The starting design was a 67-residue minibinder modelled against a molybdate transport system regulatory protein from an unclassified Sarcina. It laid a strand along a strand of the target and rested a long helix against a target helix. All structures and outcomes described here were computed, and none was measured.

Target: MDNLSSENKKGPLGTSVQVRLTAQDIIFGPGKAMLLEYIEATGSIQEACARMELSYSKGSRMIKKAEKQLGFRLLERRIGGSGGGGSRLTPEAKDLLKKYQALVQRVREDADKAFREIFLS

Starting design: MKIEINISVHYDPDRHRFRESPAPSVSIDLDPIRNDEELRRAIRREIRESFLELKRELIAFLRRQRQ

Modelled complex:
Amino acid sequence: MDNLSSENKKGPLGTSVQVRLTAQDIIFGPGKAMLLEYIEATGSIQEACARMELSYSKGSRMIKKAEKQLGFRLLERRIGGSGGGGSRLTPEAKDLLKKYQALVQRVREDADKAFREIFLS
Amino acid sequence: MKIEINISVHYDPDRHRFRESPAPSVSIDLDPIRNDEELRRAIRREIRESFLELKRELIAFLRRQRQ
């Protein structure tokens, strides 16, 4: 709110952080991580894409591009599943996602600490 | 392979709007990093430098808004 009665640098300050793994372009980041999380939760690429407001074809291309860049499969397909097949994460994808989430958490913790030290102290 | 980190500071008091101005993405090249401690130090250093620059920019913005 307005603080015209005194000059105060304190206000509704906040911070946000995004972390991406890159080489020549983005290999893995928040979008692909969220897509994999939804696939693990639902068992369905189609449902996961719907939750992210992505077409199935776009979501599928995101995964295939990441697989090519990473050099391993991210999804295992279940052929013949009811409703057009199911999907699940490969062991490699689960490991990648876990490591990425840990990295993101570490970066967020360091950013929160630096923000407090530099902006709020 | 690199880690790219984008940091944004949000400040929106009713009259003192600060357009969100994230520092440029910082990149940490993983090739020379040998262990977790080196990675942690690199991340902390780059994050701190980004916040110091953002703080300088925010202070300058707020001073202009008080004119």
């Amino acid at each position: 709110m307005d603080n015209l009665s005194s000059e105060n640098k304190k206000g509704p300050l906040g911070t946000s952080v995004q972390v991406r793994l890159t080489a020549q372009d983005i290999i893995f980041g928040p979008g692909k991580a969220m897509l994999l999380e939804y696939i693990e939760a639902t068992g369905s690429i189609q449902e996961a894409c719907a939750r992210m407001e992505l077409s199935y074809s776009k979501g599928s291309r995101m995964i295939k591009k990441a697989e090519k860049q990473l050099g391993f499969r991210l999804l295992e397909r279940r052929i013949g599943g009811s409703g057009g097949g199911g999907s699940r994460l490969t062991p490699e994808a689960k490991d990648l996602l876990k490591k990425y989430q840990a990295l993101v958490q570490r970066v967020r913790e360091d950013a929160d600490k630096a923000f407090r030290e530099i902006f709020l102290s | 392979m690199k880690i790219e980190i984008n940091i944004s500071v949000h400040y929106d008091p009713d009259r003192h709007r600060f357009r969100e101005s994230p520092a440029p993405s910082v990149s940490i090249d993983l090739d020379p990093i040998r262990n977790d401690e080196e990675l942690r130090r690199a991340i902390r250093r780059e994050i701190r430098e980004s916040f110091l620059e953002l703080k300088r920019e925010l202070i300058a913005f707020l001073r202009r808004q008080r004119q």

Binder residues 2, 4, 6, 8 and 10 formed backbone hydrogen bonds with the target strand, from Thr22 down to Gly14. The binder's Ile3, Ile5, Val9, Ile43, Ile47, Phe51, Leu52 and Leu58 met the target helix between Leu103 and Phe119. Its Asp36, Arg44 and Arg48 formed salt bridges with the target's Arg106, Asp110 and Glu117, respectively.

## Mutant 1: Glu20Asp and Arg44Ile

This pair of changes was predicted to impair binding. Binder position 20, in a loop, had no lasting target contact with either side chain. On the helix, Ile44 still lay against the target's Asp110 but could not form arginine's salt bridge. A hydrocarbon may be a poor neighbour for that carboxylate, although the two changes were not separated.

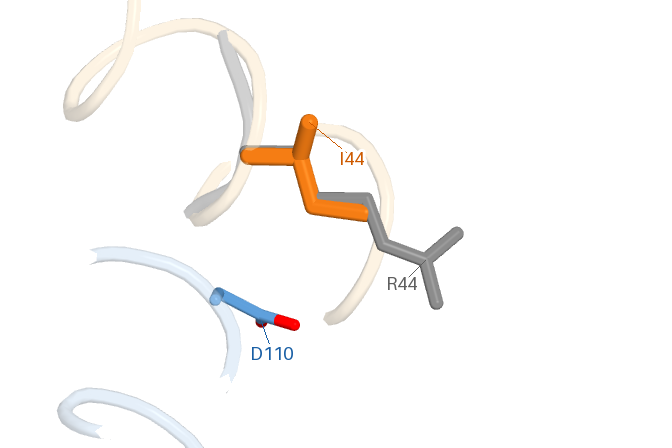
Arg44Ile beside the target's Asp110, with the old side chain in gray, the new one in orange and target residues in blue. Only one of the repeated predictions is pictured each time, with dashes for its possible hydrogen bonds; the text goes by what most predictions agree on, which may be fewer bonds.

## Mutant 2: Ile3Trp and Phe51Val

The mutant scored below the current lead, still the starting design. On the binder strand, Trp3 kept the contact with the target's Leu103 and added Val19, Arg20, Leu21 and Tyr100. On the helix, Val51 retained the target's Ala114, Ile118 and Phe119 but lost Thr15, Ala111 and Phe115. Valine probably underfilled the space that the ring had occupied, though the bulky tryptophan may also have been a burden.

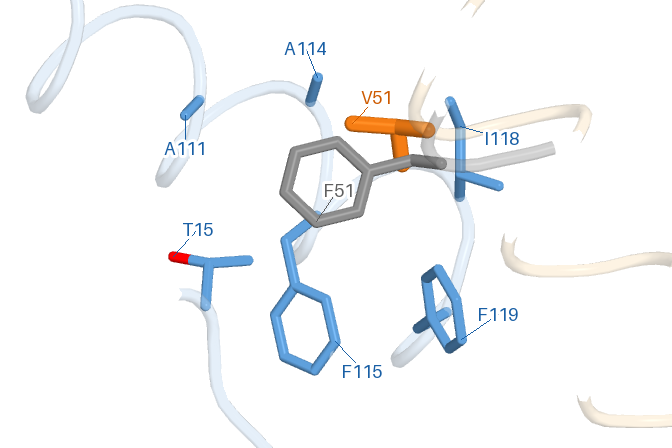
Phe51Val with the target's Thr15, Ala111, Ala114, Phe115, Ile118 and Phe119.

## Mutant 3: Ile47Leu and Arg66Trp

These changes were predicted to be tolerated, with no clear gain. Leu47 sat against the target's Asp110 and Ala111 as isoleucine had, consistent with an exchange between similarly sized hydrophobic residues. Position 66, near the end of the binder helix, stayed clear of the target. The lead was kept.

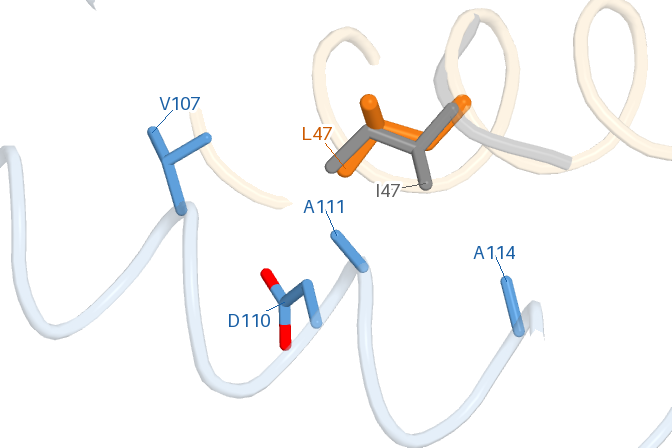
Ile47Leu with the target's Val107, Asp110, Ala111 and Ala114.

## Mutant 4: Ile5Met, Ser8Gly and Ile43Phe

Together, the three changes were predicted to be severely damaging. The mutant could not be placed reliably on the target, so its contacts were unknown. In the lead, the binder's Ile5 and Ile43 both touched the target's Val107, while Ser8 paired with Ser16. Reshaping the packing around Val107 could have been responsible, as could loosening the strand with a flexible glycine.

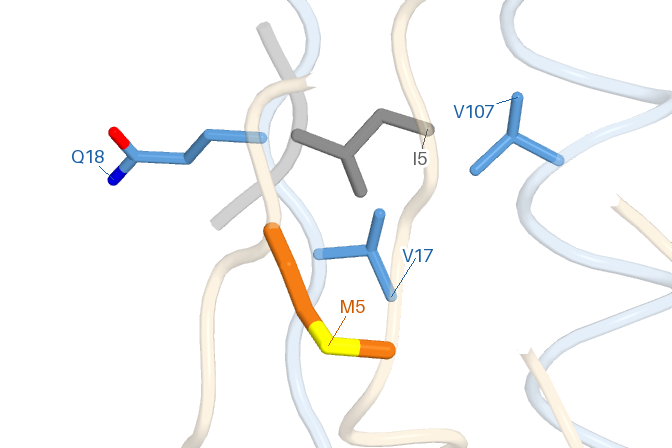
Ile5Met, overlaid on the earlier pose, with the target's Val17, Gln18 and Val107.

## Mutant 5: Arg19Leu

This single change was predicted to weaken binding. Neither side chain at this binder loop position made a steady target contact. Elsewhere, the binder's Glu4 gained a hydrogen bond to Thr22, Arg44 lost its salt bridge to Asp110, and Leu58 left Phe119. The effect was presumably indirect, and the local contacts did not explain it.

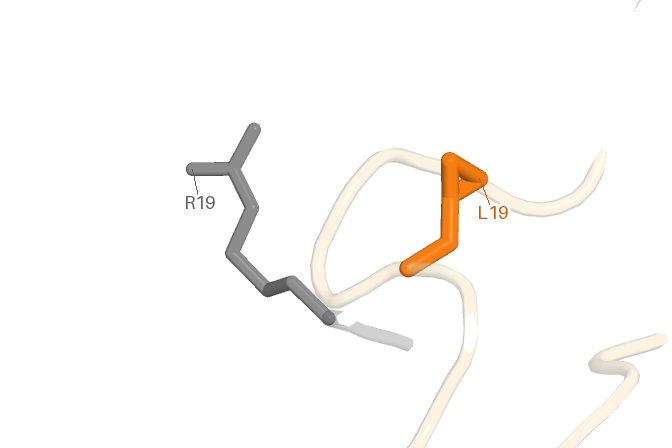
Arg19Leu, with no target residue near enough to be drawn.

## Mutant 6: Ser8Thr, Asp12Gln and Asp36Leu

The combination scored below the current lead. Thr8 preserved the backbone pairing with the target's Ser16, and Gln12 only grazed Pro12, as aspartate had. The clearest local difference was on the binder helix, where Leu36 gave up the salt bridge to the target's Arg106. That loss was a plausible cause, but it was not isolated, and the binder's Arg44 and Arg48 also lost contacts.

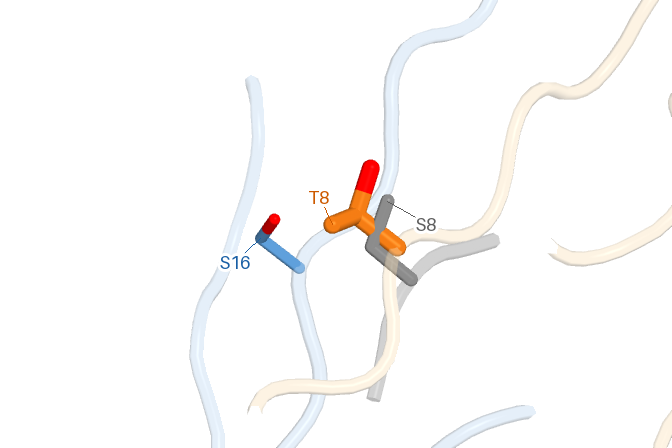
Ser8Thr beside the target's Ser16.

## Mutant 7: Ile43Leu, Leu58Val and Arg66Glu

Predicted binding was greatly impaired, and no trustworthy pose emerged. In the lead, the binder's Ile43 touched the target's Val107 and Leu58 touched Phe119, whereas Arg66 had no stable partner. The two hydrophobic changes were therefore the likelier causes. Leucine branches differently from isoleucine, and valine is both shorter than leucine and less suited to a helix.

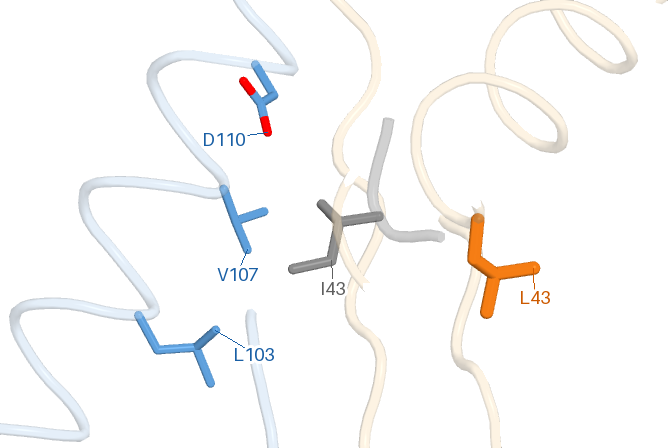
Ile43Leu, overlaid on the earlier pose, with the target's Leu103, Val107 and Asp110.

## Mutant 8: Arg66Asn

The mutant scored about level with the current lead and was not adopted. Like arginine and tryptophan before it, asparagine at binder position 66 made no lasting target contact. This end of the helix appeared to accept quite different side chains.

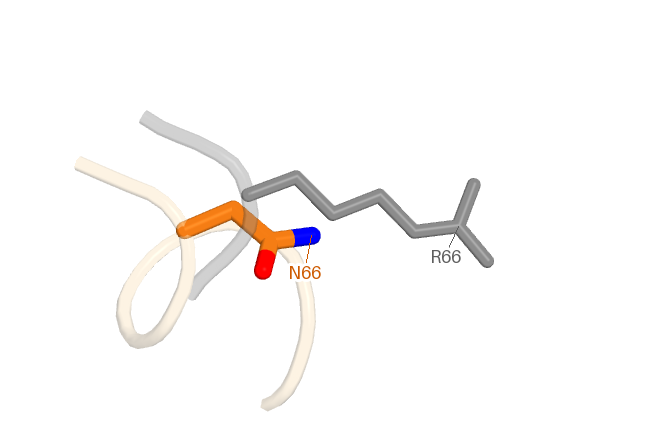
Arg66Asn, with the old binder overlaid on the new pose and no target residue near enough to be drawn.

## Mutant 9: Arg40Glu and Ile47Thr

This pair was predicted to be damaging. On the binder helix, Glu40 replaced a like-charge encounter with the target's Arg106 by a salt bridge, which would ordinarily help. Thr47, however, lost Ala111 and only brushed Asp110, and the binder's Arg44 lost its salt bridge. Since leucine had been tolerated at 47, the smaller, polar threonine may have cost more in packing than the new charge pair returned.

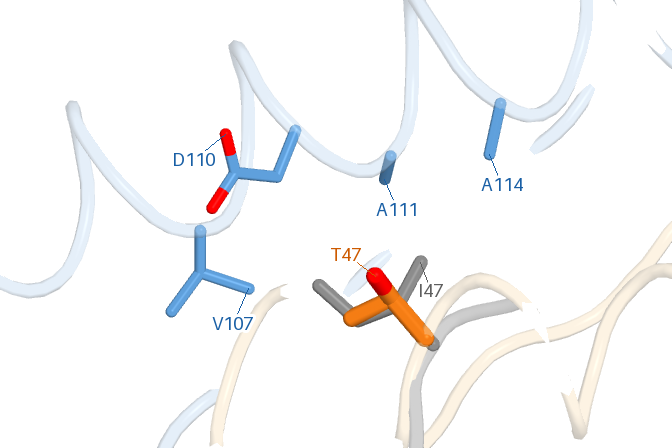
Ile47Thr with the target's Val107, Asp110, Ala111 and Ala114.

## Mutant 10: Ser8Glu

Glutamate at this strand position was predicted to impair binding. The backbone pairing with the target's Ser16 survived, and the new side chain added no contact. The binder's Ile7 gained packing against Val17, while Arg44 lost its salt bridge and Arg48 came away from Ile118. A long, charged residue may fit poorly here, but the contacts offered no direct explanation.

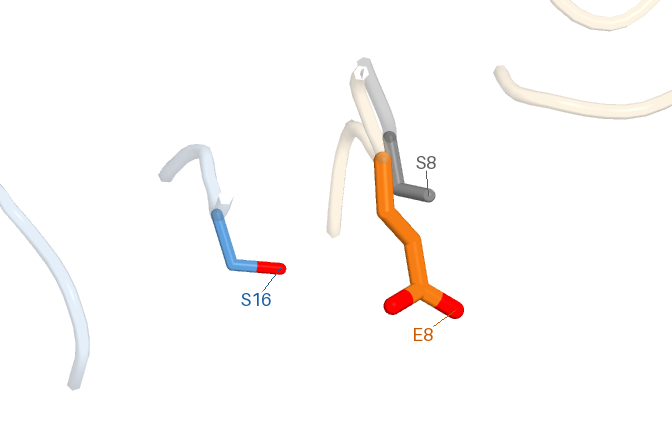
Ser8Glu beside the target's Ser16.

## Mutant 11: Met1Glu and Leu58Ile

The mutant scored far below the current lead, and its position on the target was uncertain. The binder's Met1 had only skimmed the target's Thr22 and Ile27, while Leu58 had rested on Phe119. Isoleucine, like the valine tried earlier at 58, branches at the beta carbon, which may have disturbed the helix or its fit. A contribution from the new charge at position 1 could not be excluded.

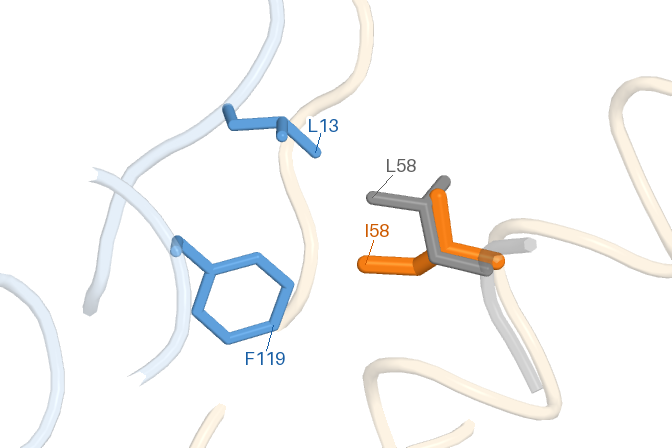
Leu58Ile with the target's Leu13 and Phe119.

## Mutant 12: His10Thr

This change was predicted to improve binding. Thr10 kept the backbone pairing with the target's Gly14 but gave up histidine's packing along Gly14, Thr15 and Ser16 and its hydrogen bond to Ser16. The binder's Ser8 now made a hydrogen bond to Ser16 instead. A smaller side chain may have let the strands settle together more comfortably.

The binder's Arg44 lost its salt bridge here too, so that loss alone was a weak explanation for the earlier setbacks. This mutant became the current lead.

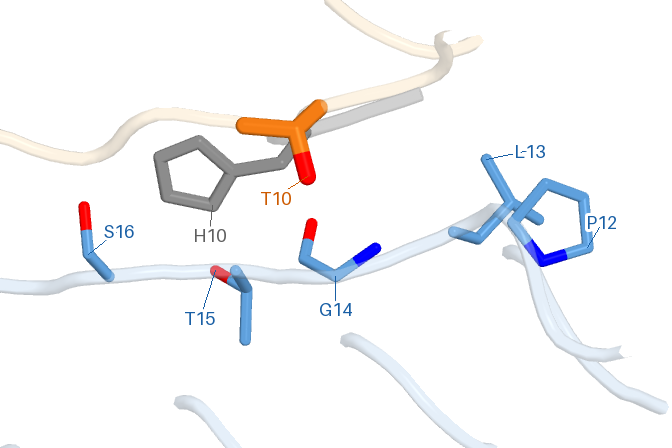
His10Thr with the target strand and loop from Pro12 to Ser16.

## Mutant 13: Ile7Val, Glu38His and Leu58Trp

The three changes were predicted to strengthen binding further. On the binder strand, Val7 packed against the target's Val17, which isoleucine had only grazed. On the helix, position 38 remained out of contact, while Trp58 kept the target's Phe119 and also reached Leu13. The binder's Leu54 joined in against Phe119, and Arg44 regained its salt bridge, though a few other contacts lapsed.

The broad indole ring plausibly covered this hydrophobic patch better than leucine, but no change could be credited alone. All three were carried forward.

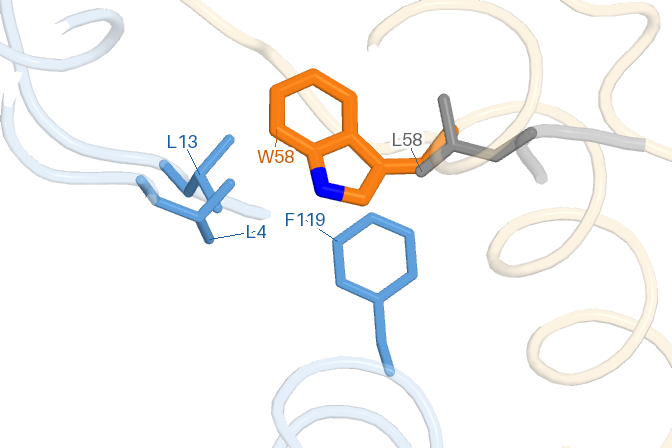
Leu58Trp with the target's Leu4, Leu13 and Phe119.

## Mutant 14: Glu46Gly and Lys55Tyr

This mutant scored above the current lead and replaced it. Both changes lay in the binder helix, where position 46 had no steady target contact before or after. Lys55 had touched the target's Phe119 and hydrogen-bonded to the backbone of Ile118 and Ser121. Tyr55 gave up those bonds and packed against both Ile118 and Phe119, while the binder's Phe51 lost Ile118. An aromatic face may have suited this nonpolar surface better. Glycine usually destabilizes helices, and its role here was unresolved.

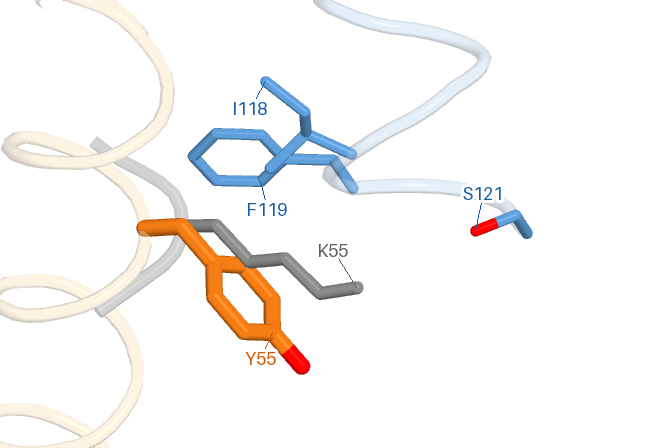
Lys55Tyr with the target's Ile118, Phe119 and Ser121.

## Mutant 15: Thr10Ser

Serine was predicted to be tolerated, leaving the lead in place. The binder's backbone pairing with the target's Gly14 persisted, although threonine's additional hydrogen bond to that backbone disappeared. The result suggested that the earlier gain over histidine reflected small size more than threonine's particular shape.

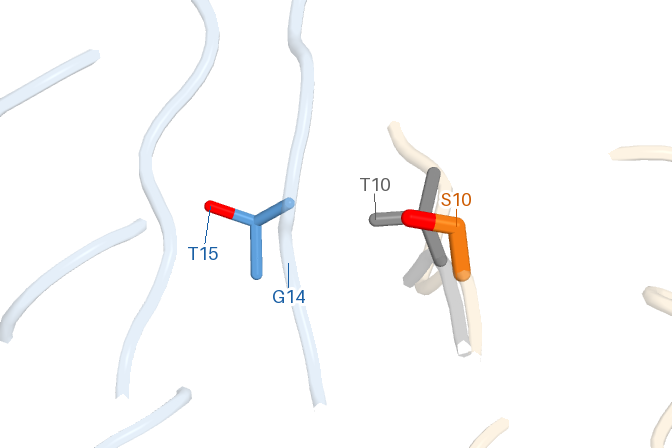
Thr10Ser with the target's Gly14 and Thr15.

## Mutant 16: Arg40Pro, Ala42Glu and Phe51Val

These helix changes were predicted to weaken binding sharply, and no dependable pose was found. In the lead, the binder's Arg40 lay against the target's Arg106, Ala42 had no target partner, and Phe51 spanned Thr15, Ala111, Ala114, Phe115 and Phe119. Proline lacks the amide hydrogen used in helical bonding, and valine again removed the central ring. Either could have upset the interface.

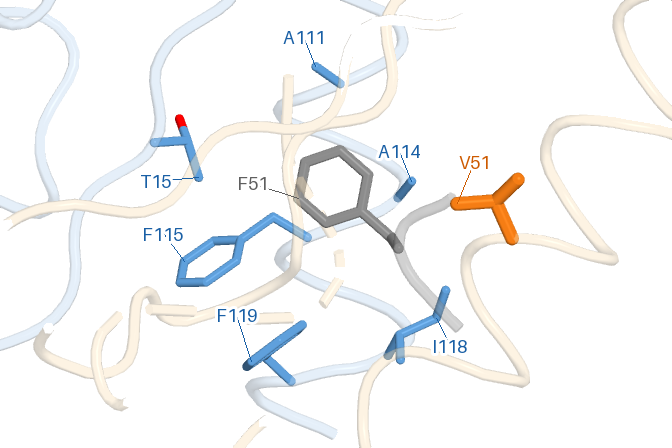
Phe51Val, overlaid on the earlier pose, with the target's Thr15, Ala111, Ala114, Phe115, Ile118 and Phe119.

## Mutant 17: Leu52Glu

Predicted binding was essentially unchanged, and the change was not kept. The binder's Glu52 lay against the target's Ile118 as leucine had. Its methylene groups could presumably supply that contact while the carboxylate remained in solvent.

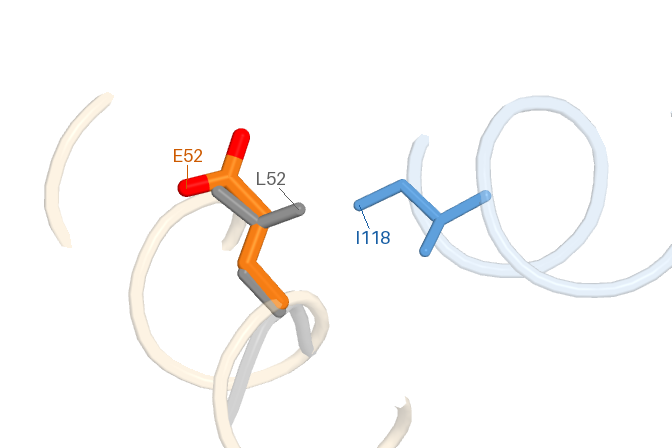
Leu52Glu beside the target's Ile118.

## What the predictions favored

The best design was mutant 14, which scored far above the start and had a confidently predicted interface. It carried Ile7Val, His10Thr, Glu38His, Glu46Gly, Lys55Tyr and Leu58Trp.

Final design: MKIEINVSVTYDPDRHRFRESPAPSVSIDLDPIRNDEHLRRAIRRGIRESFLELYREWIAFLRRQRQ

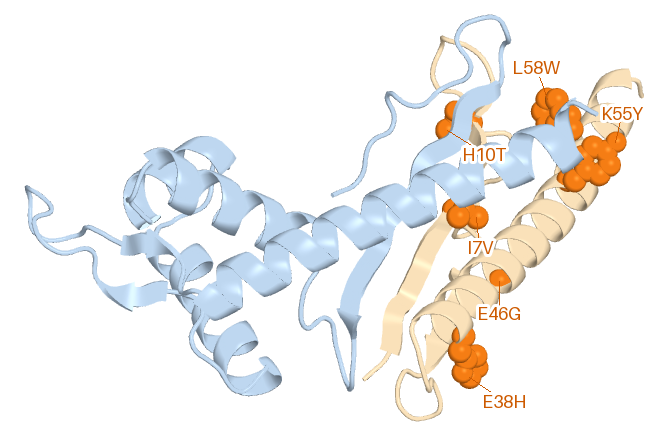
The whole final complex, with the target in pale blue, the binder in pale orange and side chains that differ from the start as orange spheres.

The predictions favored a binder strand paired with the target from Gly14 to Thr22, with serine at 8 and a small hydroxyl-bearing residue at 10. Hydrophobic residues at binder positions 3, 5, 7 and 9 covered the target's Leu103, Val107, Val19, Val17, Phe115 and Phe119.

On the binder helix, they favored isoleucine or leucine at 47 and aromatic rings at 51, 55 and 58, covering the target's Ala111, Phe115, Ile118, Phe119 and Leu13. Evidence for each ring came from combined changes. The binder's Asp36 and Arg48 complemented the target's Arg106 and Glu117, whereas the Arg44 salt bridge came and went. Binder positions 52 and 66 showed some freedom.

The predictions disfavored glutamate at binder position 8 and leucine at 19, each tested alone. Less certainly, they argued against stripping the charge from 36 or 44, replacing Ile43, putting proline at 40, shrinking 47 or 51, and placing a beta-branched residue at 58.